Biochemist: The target is an acylphosphatase from Candidatus Kaiserbacteria, possibly a single domain of it: MLTELHAVISGKVQGVGYRDFVRANAEELGLKGWVKNKSDDTVEILAQGYPEKLRAFSELLQEGSVLAKVSGVATEFRTPKILYDDFSVKA

The starting binder is a nanobody, numbered sequentially along its chain: EVQLVESGGGLVEAGGSLRLSCVASGLTLGSSSVAWFRQVPGQEREFVSHISGYLGLTYYADSVKGRFTISRDNAKNAMYLQMNELKPDDTAVYYCAAKEVSPGSSGYYSSKTFWGQGTQVTVSS

Here is the predicted structure of the unmutated complex.
Amino acid sequence: MLTELHAVISGKVQGVGYRDFVRANAEELGLKGWVKNKSDDTVEILAQGYPEKLRAFSELLQEGSVLAKVSGVATEFRTPKILYDDFSVKA
Amino acid sequence: EVQLVESGGGLVEAGGSLRLSCVASGLTLGSSSVAWFRQVPGQEREFVSHISGYLGLTYYADSVKGRFTISRDNAKNAMYLQMNELKPDDTAVYYCAAKEVSPGSSGYYSSKTFWGQGTQVTVSS
């Protein structure tokens, strides 16, 4: 069943290549959605795909880019209302 | 004690190739997040390439895609950067970096990033 993951990532996660890391790994796993920096210094992600791919992606979100220091990953799994056809980095 | 030692830098003419090596001791590169960065004096370090620790996925900066290839040899505990079609703009000190990936039961980590000393690459026109 197609599932949607919403995640908010805390830590030293902006200015360290985190969004590009997320996009590259999402594309490799065939996931659709987006990633963006938030004004509170967190990174927000929405990813759509099958549960097994989303579980693998969650581990990658926790790993982070080599310079990132992830201190928290808040996730929610839900049913998609709007389907995306790519994975983009939002400003 | 963790050590990362780069080698393979040097002077090369534009259009040429170099292969950089990074050999690790004190940590296992095969289960680590590993990356190459480069730095020109007076500028911030620039990301070049990455192999993720969890799935071993590779990722490149746009400026080097199609010209550079990152790889690793787990038997030698080494990481490599094959650099082809070199340009003067690739001139920099190249650093390897590694971060251990621990899929611990707590789910959250502050992993220490280790750096090598760097190897100079100079591309002449």

Structural biologist: All structures and mutation effects here come from computational prediction, not from measurement.

Biochemist: The first step is S110D, in the binder's CDR3. How does it fare?

Structural biologist: It ranks about the same, so the starting design remains the current lead. Neither serine nor aspartate holds a contact with the target, which may be why the charge makes little difference. Binder Y109 gains a backbone hydrogen bond to target V70, while binder Y54 loses its packing against target L60.

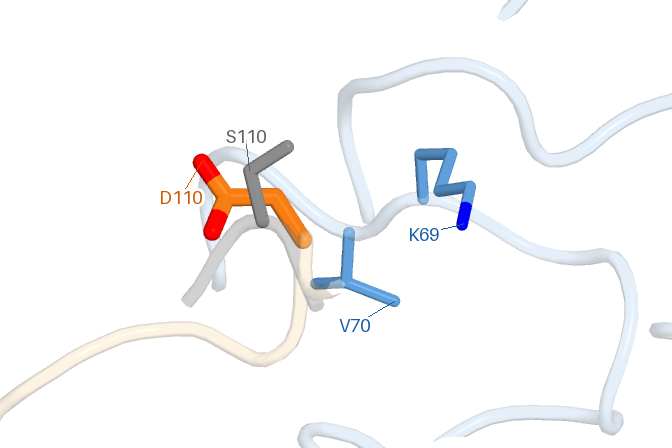
S110D near target K69 and V70, with the old side chain gray, the new one orange and target residues blue. Each close-up shows one of several predicted models, with close polar atoms joined by dashes; only those that persist from model to model count as bonds in the text.

Biochemist: What about V101W and Y109I, both in CDR3?

Structural biologist: The ranking holds level, and neither is kept. Tryptophan rests against target E63 as valine does, finding no new partner for its large ring. Isoleucine gives up only the tyrosine's faint contact with target Q62.

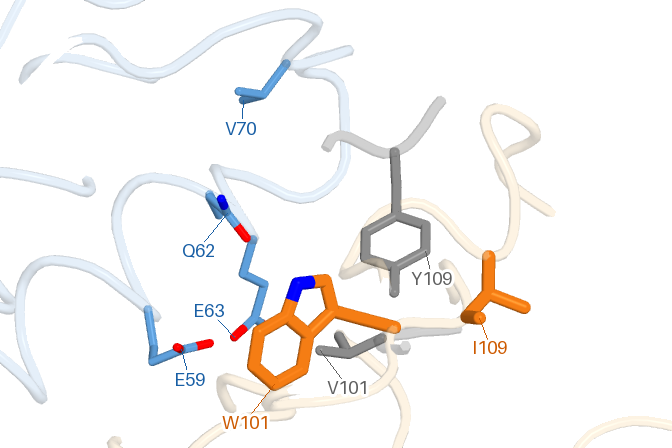
V101W and Y109I, with target E59, Q62, E63 and V70.

Biochemist: And S52N and Y59E in CDR2, with Y109L and T113Y in CDR3?

Structural biologist: That variant ranks far lower, with no reliable placement on the target. In the lead, binder Y59 lies against target D20 and A24, and binder T113 hydrogen-bonds to the backbone of target V66. A glutamate beside D20 could be repelled, but any of the mutations might contribute.

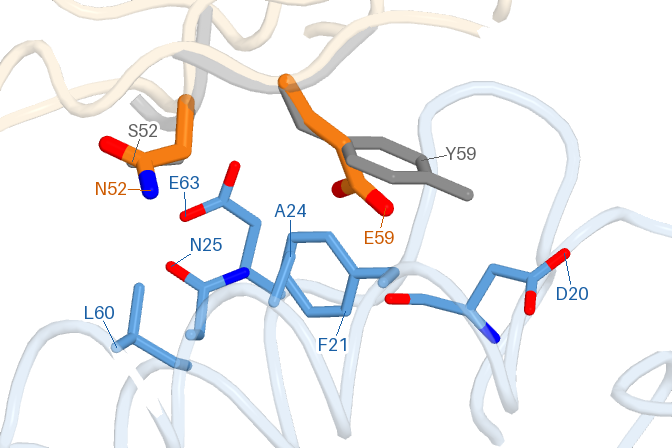
Y59E and S52N overlaid on the lead's pose, with target D20, F21, A24, N25, L60 and E63.

Biochemist: What do P103R and T113V do in CDR3?

Structural biologist: Together they rank higher, making this the current lead. Arginine forms a salt bridge with target E59, where proline has no lasting contact. Valine trades threonine's hydrogen bond for packing on target V66 and L67, a nonpolar match for a nonpolar patch. V66 also gains packing from binder H50 and a backbone hydrogen bond from binder K99. Either mutation could account for the gain.

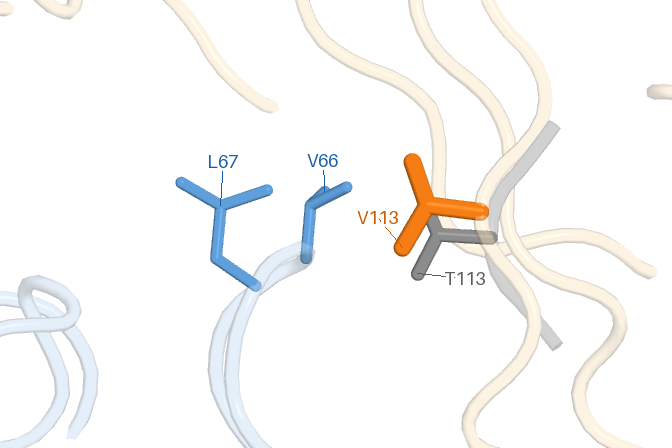
T113V beside target V66 and L67.

Biochemist: Next comes Y59F, with R103A, Y108V and Y109N in CDR3.

Structural biologist: This ranks lower and is set aside. Phenylalanine keeps target F21 and A24 but loses D20. Alanine removes the salt bridge to target E59, and valine gives up packing on target S71 and G72. Asparagine loses the tyrosine's hydrogen bond to E59 and its packing on target Q62 and E63. The losses may add up, though their shares are unclear.

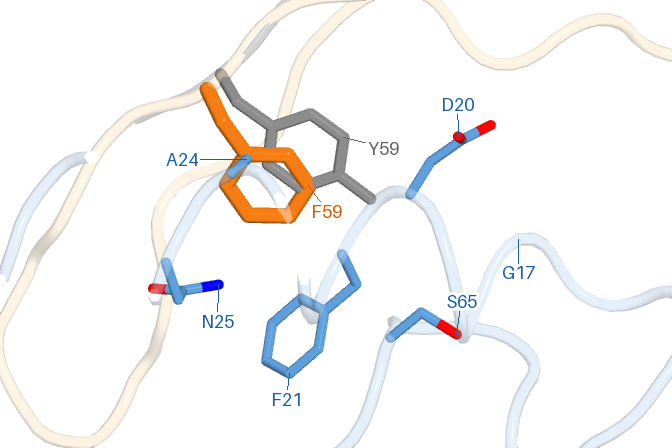
Y59F among target G17, D20, F21, A24, N25 and S65.

Biochemist: How about V34M in CDR1, L57I in CDR2, and Y108R and Y109Q in CDR3?

Structural biologist: The combination ranks higher and becomes the current lead. Isoleucine packs on target N25 and E28, where leucine meets E28 and L29. Glutamine gives up the tyrosine's contacts with target E59 and E63 but hydrogen-bonds to target Q62, a natural pairing of amides. Arginine loses the tyrosine's packing, and methionine, like valine, only grazes target V66. Binder S33 gains a hydrogen bond to the backbone of target G64, while binder K99, V101 and S111 shed contacts. No single mutation can be credited.

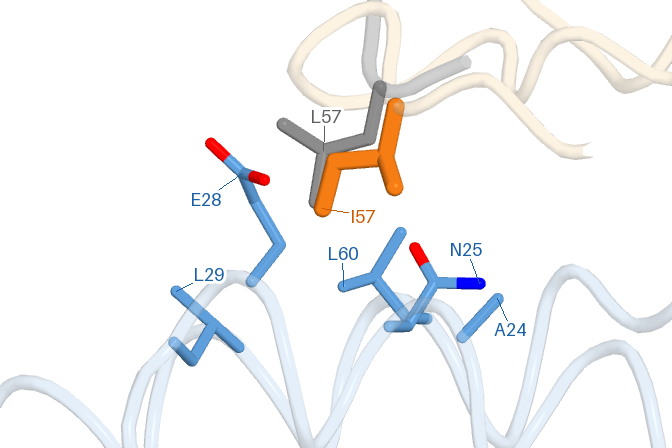
L57I with target A24, N25, E28, L29 and L60.

Biochemist: What happens with S52G and I57S in CDR2?

Structural biologist: They rank far lower. Glycine loses the serine's light contacts, and the new S57 hydrogen-bonds to target N25 but leaves E28. Binder L55 now packs on target E28, L29 and L60, while binder Y54 loses target A56, E59 and its backbone hydrogen bond to E63. The smaller residues seem to let the loop shift, and the new contacts apparently cannot make up for dislodging Y54.

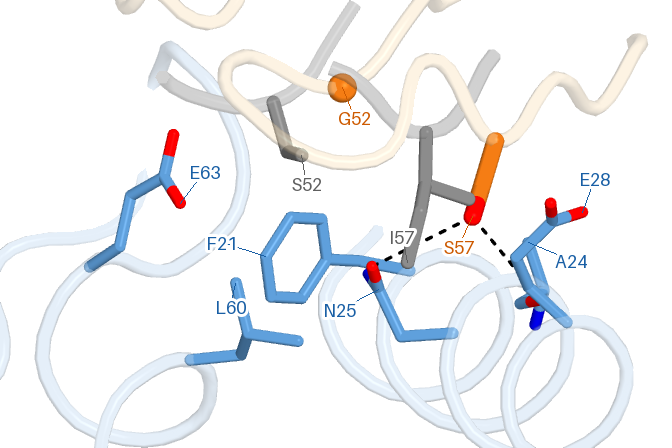
I57S and S52G, with target F21, A24, N25, E28, L60 and E63.

Biochemist: And A98V with V113L, in CDR3?

Structural biologist: There is no real change in rank, so the lead stands. Position 98 skims target V66 with either residue. Leucine only brushes target V66 and L67, whereas valine packs on L67, and binder Q109 gains a hydrogen bond to the backbone of target V70. The added bulk brings no closer fit.

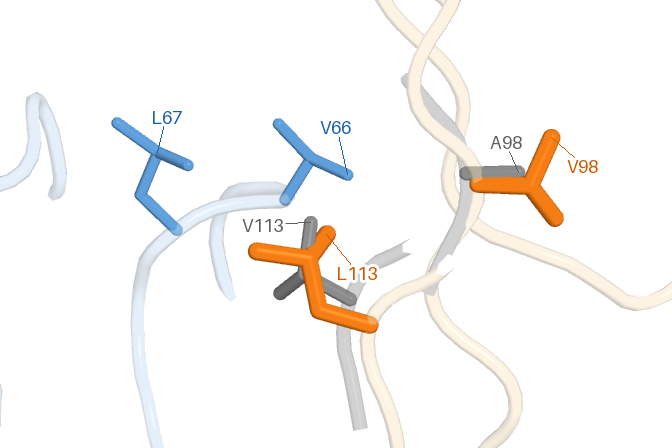
V113L and A98V beside target V66 and L67.

Biochemist: Now take H50Y, L55I and Y59F in CDR2, plus V113M.

Structural biologist: This one ranks far lower, and no dependable pose emerges. In the lead, binder H50 fits against target F21, S65 and V66 and hydrogen-bonds to the V66 backbone. A longer tyrosine might crowd that spot, though the other mutations could share responsibility.

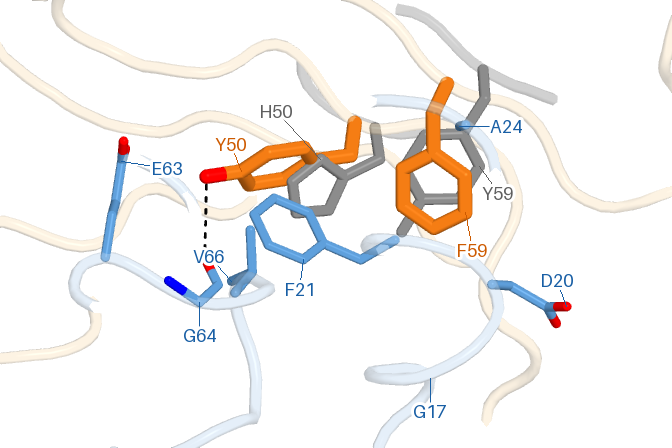
H50Y and Y59F, with target G17, D20, F21, A24, E63, G64 and V66.

Biochemist: What about L55I, I57V and Y59F, with S111M in CDR3?

Structural biologist: Again the design ranks far lower, and the contacts don't explain why. Isoleucine packs on target L29 and L60, valine adds target A24, phenylalanine keeps the tyrosine's partners, and methionine reaches target K69. Binder S33 does lose its bond to target G64. Every variant with Y59F so far ranks lower, but always alongside other mutations.

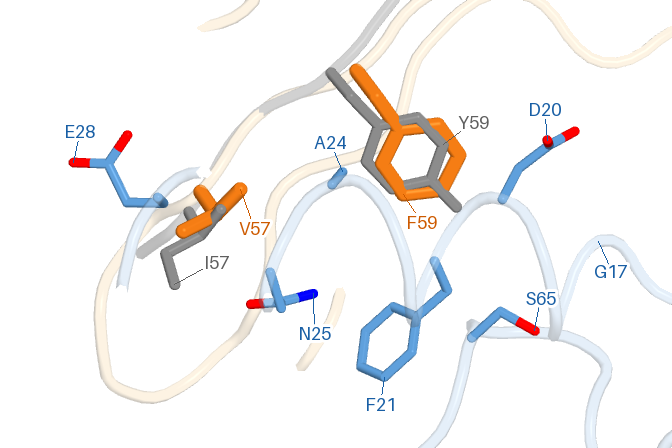
Y59F and I57V, with target G17, D20, F21, A24, N25, E28 and S65.

Biochemist: What does Q109Y do alone?

Structural biologist: Restoring the tyrosine ranks lower, so glutamine stays. The ring still packs on target Q62, but the hydrogen bond is gone. That suggests an amide suits Q62 better in this lead, although position 109 makes different contacts in different backgrounds.

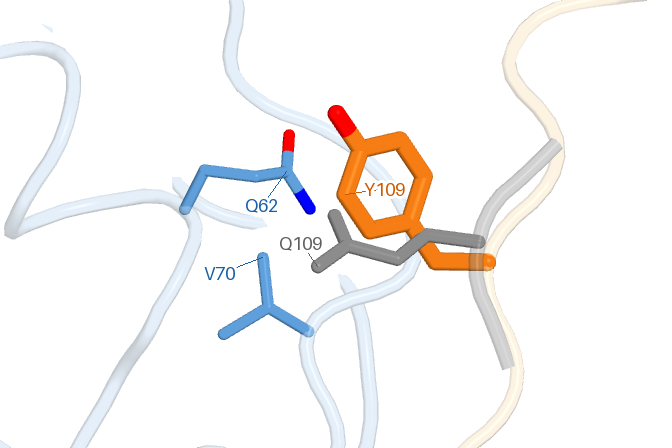
Q109Y near target Q62 and V70.

Biochemist: And A98L by itself?

Structural biologist: It also ranks lower. Leucine hardly reaches target V66, just like alanine, and binder V113 even gains packing there, so the contacts offer no explanation. Perhaps the base of CDR3 accommodates the earlier valine but is strained by leucine.

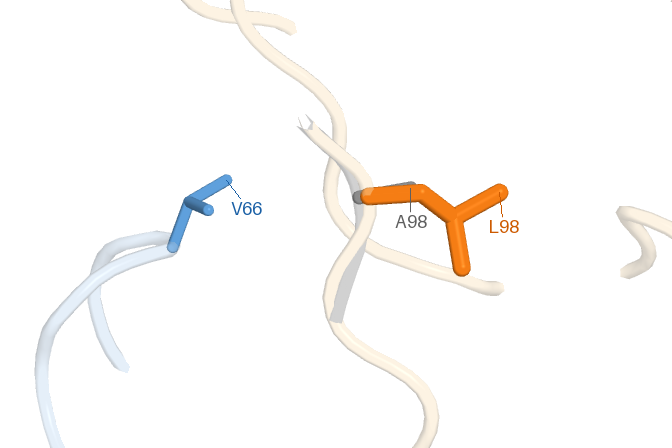
A98L near target V66.

Biochemist: Next are S33H in CDR1, L55F in CDR2, and A98I and K99R in CDR3.

Structural biologist: The variant ranks far lower and finds no convincing pose. In the lead, binder K99 hydrogen-bonds to the backbone of target E63, G64, S65 and A68, with binder S33 against the same stretch. Lysine's compact ammonium group suits a cluster of carbonyls, which arginine's broad, flat head may not fit. The other mutations could also crowd the site.

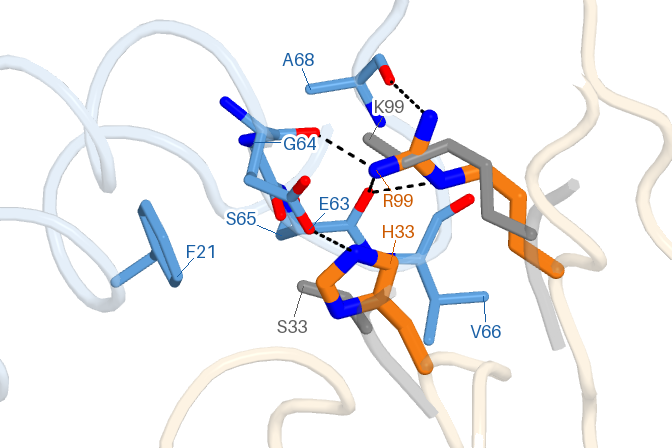
K99R and S33H, with target F21, E63, G64, S65, V66 and A68.

Biochemist: How do Y54I and I57R fare in CDR2?

Structural biologist: They rank far lower, with no trustworthy placement. The lead's Y54 lies across target A56, E59 and L60, a helical surface that branched isoleucine may cover poorly. Arginine might seem suited to target E28, near binder I57, but nothing here shows such a pairing.

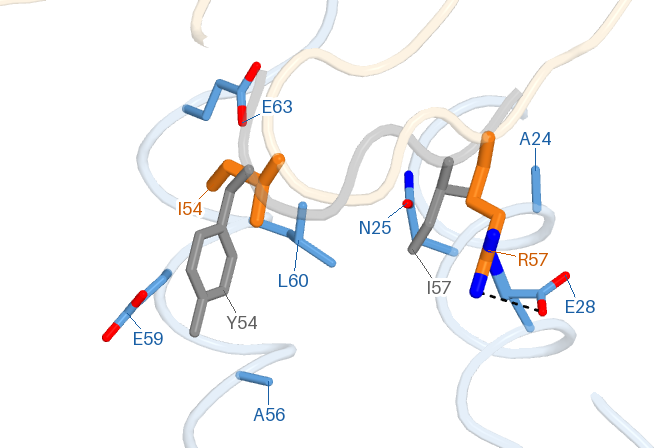
Y54I and I57R, with target A24, N25, E28, A56, E59, L60 and E63.

Biochemist: What about Y59R with V113M?

Structural biologist: The pair ranks lower. Arginine forms a salt bridge with target D20 and still packs on F21 and A24, while methionine covers target V66 and L67. Binder S33 loses its bond to target G64. The contacts leave the drop largely unexplained, though long, flexible side chains may cost more to hold in place than they repay.

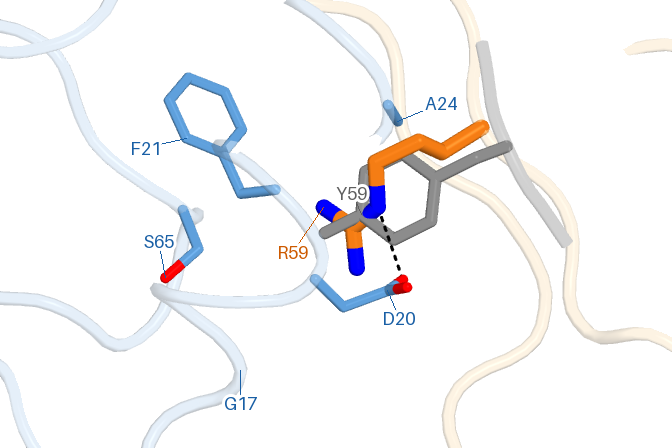
Y59R among target G17, D20, F21, A24 and S65.

Biochemist: And A98S with K99Y?

Structural biologist: That ranks far lower, leaving the pose uncertain. Tyrosine cannot reproduce the lysine's network of hydrogen bonds to the target backbone from E63 to A68. Since binder A98 scarcely meets the target, K99Y is the likelier cause, though it isn't tested alone.

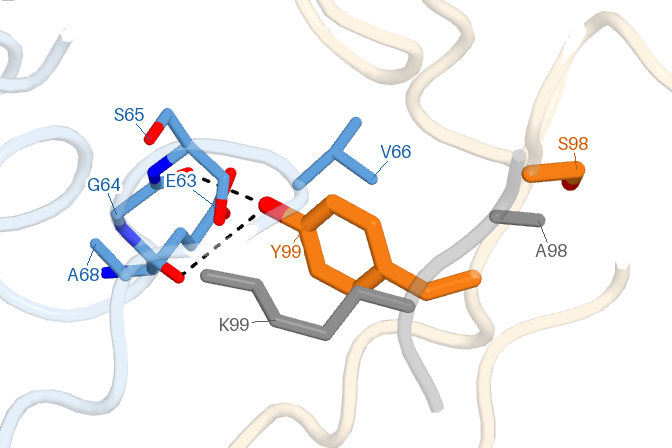
K99Y and A98S, with target E63, G64, S65, V66 and A68.

Biochemist: What does S33P do in CDR1?

Structural biologist: It ranks higher and takes over as the current lead. Proline gives up the serine's hydrogen bonds to target E63 and the G64 backbone, but keeps the packing on E63 and V66. Binder V113 gains contact with V66, as it also does in some lower-ranked variants. Proline's ring may fit snugly or stiffen CDR1. Either way, the serine's hydrogen bonds appear dispensable.

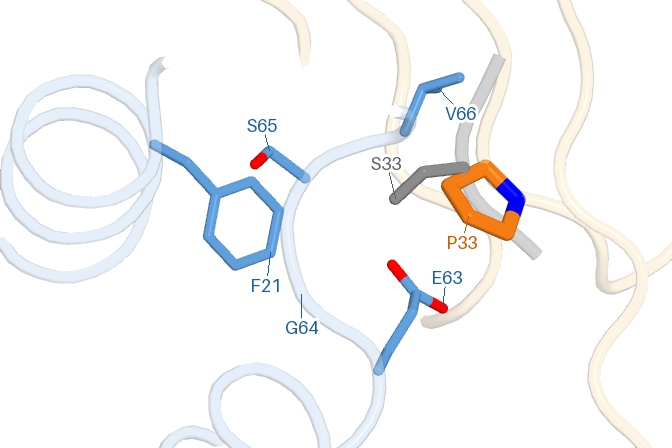
S33P with target F21, E63, G64, S65 and V66.

Biochemist: Now P33L, together with S52N, L55E and Y59S in CDR2?

Structural biologist: This ranks far lower, without a credible pose. Leucine may be too large between target E63 and V66, and serine removes the ring covering target D20, F21 and A24. Glutamate brings charge near target L29 and L60, and asparagine adds bulk near F21 and N25. Their effects can't be separated.

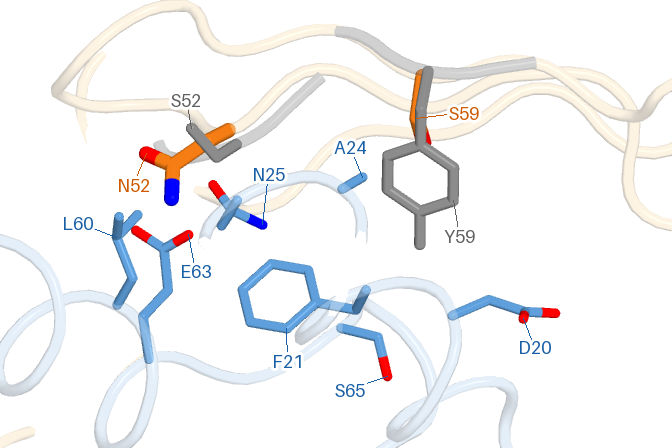
Y59S and S52N overlaid on the lead's pose, with target D20, F21, A24, N25, L60, E63 and S65.

Biochemist: And Y54F with S111K?

Structural biologist: The rank is essentially unchanged, and the lead stays. Phenylalanine preserves the packing on target A56, E59 and L60 and the backbone hydrogen bond to E63, suggesting that the hydroxyl is unnecessary. Lysine merely grazes target K69. At target Q62, binder R108 gains a backbone hydrogen bond while binder Q109 loses its packing.

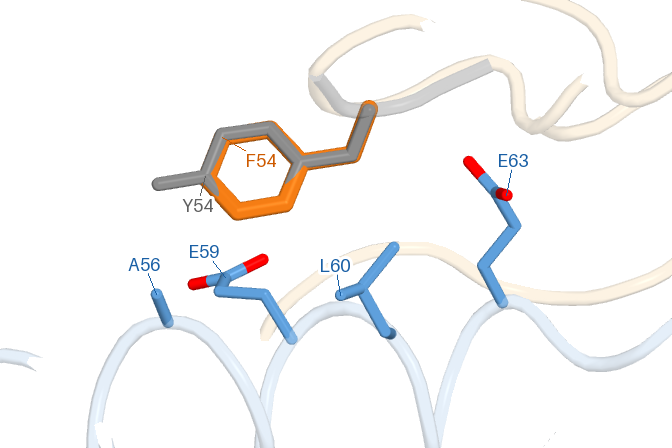
Y54F against target A56, E59, L60 and E63.

Biochemist: Which design comes out best overall?

Structural biologist: The one reached with S33P, which also carries V34M, L57I, P103R, Y108R, Y109Q and T113V. It ranks far higher than the start and has a confidently predicted interface, though whether it really binds is unknown. Its sequence is: EVQLVESGGGLVEAGGSLRLSCVASGLTLGSSPMAWFRQVPGQEREFVSHISGYLGITYYADSVKGRFTISRDNAKNAMYLQMNELKPDDTAVYYCAAKEVSRGSSGRQSSKVFWGQGTQVTVSS

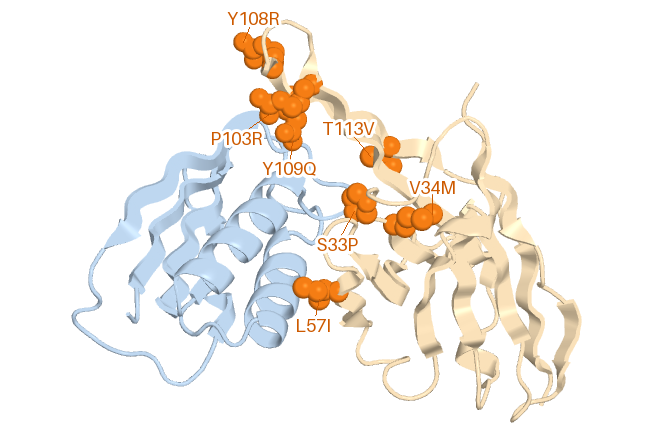
The final complex, with the target pale blue, the binder pale orange and side chains that differ from the start as orange spheres.

Biochemist: So what does this target want from a binder?

Structural biologist: The predictions favor a close fit around the target's E63 to A68 stretch. Binder K99 supplies hydrogen bonds to its backbone, while P33, A35, V113 and framework F37 and W115 give nonpolar cover to target V66 and L67. Binder H50 spans target F21 and V66, and the backbone of binder G53 and Y54 bonds to target E63.

On the target's helices, they favor an aromatic ring at binder position 54 against A56, E59 and L60, isoleucine at 57 against N25 and E28, and tyrosine at 59 over D20, F21 and A24. Glutamine at 109 is preferred to tyrosine beside target Q62. The salt bridge from binder R103 is not a steady feature of the final interface, so its value is uncertain.

They disfavor leucine at binder position 98 and, with less certainty because the mutations come in groups, replacing K99, H50 or Y59, putting large residues at 33, or shrinking 52 and 57 together. An extra salt bridge or more packing does not by itself make a design rank higher.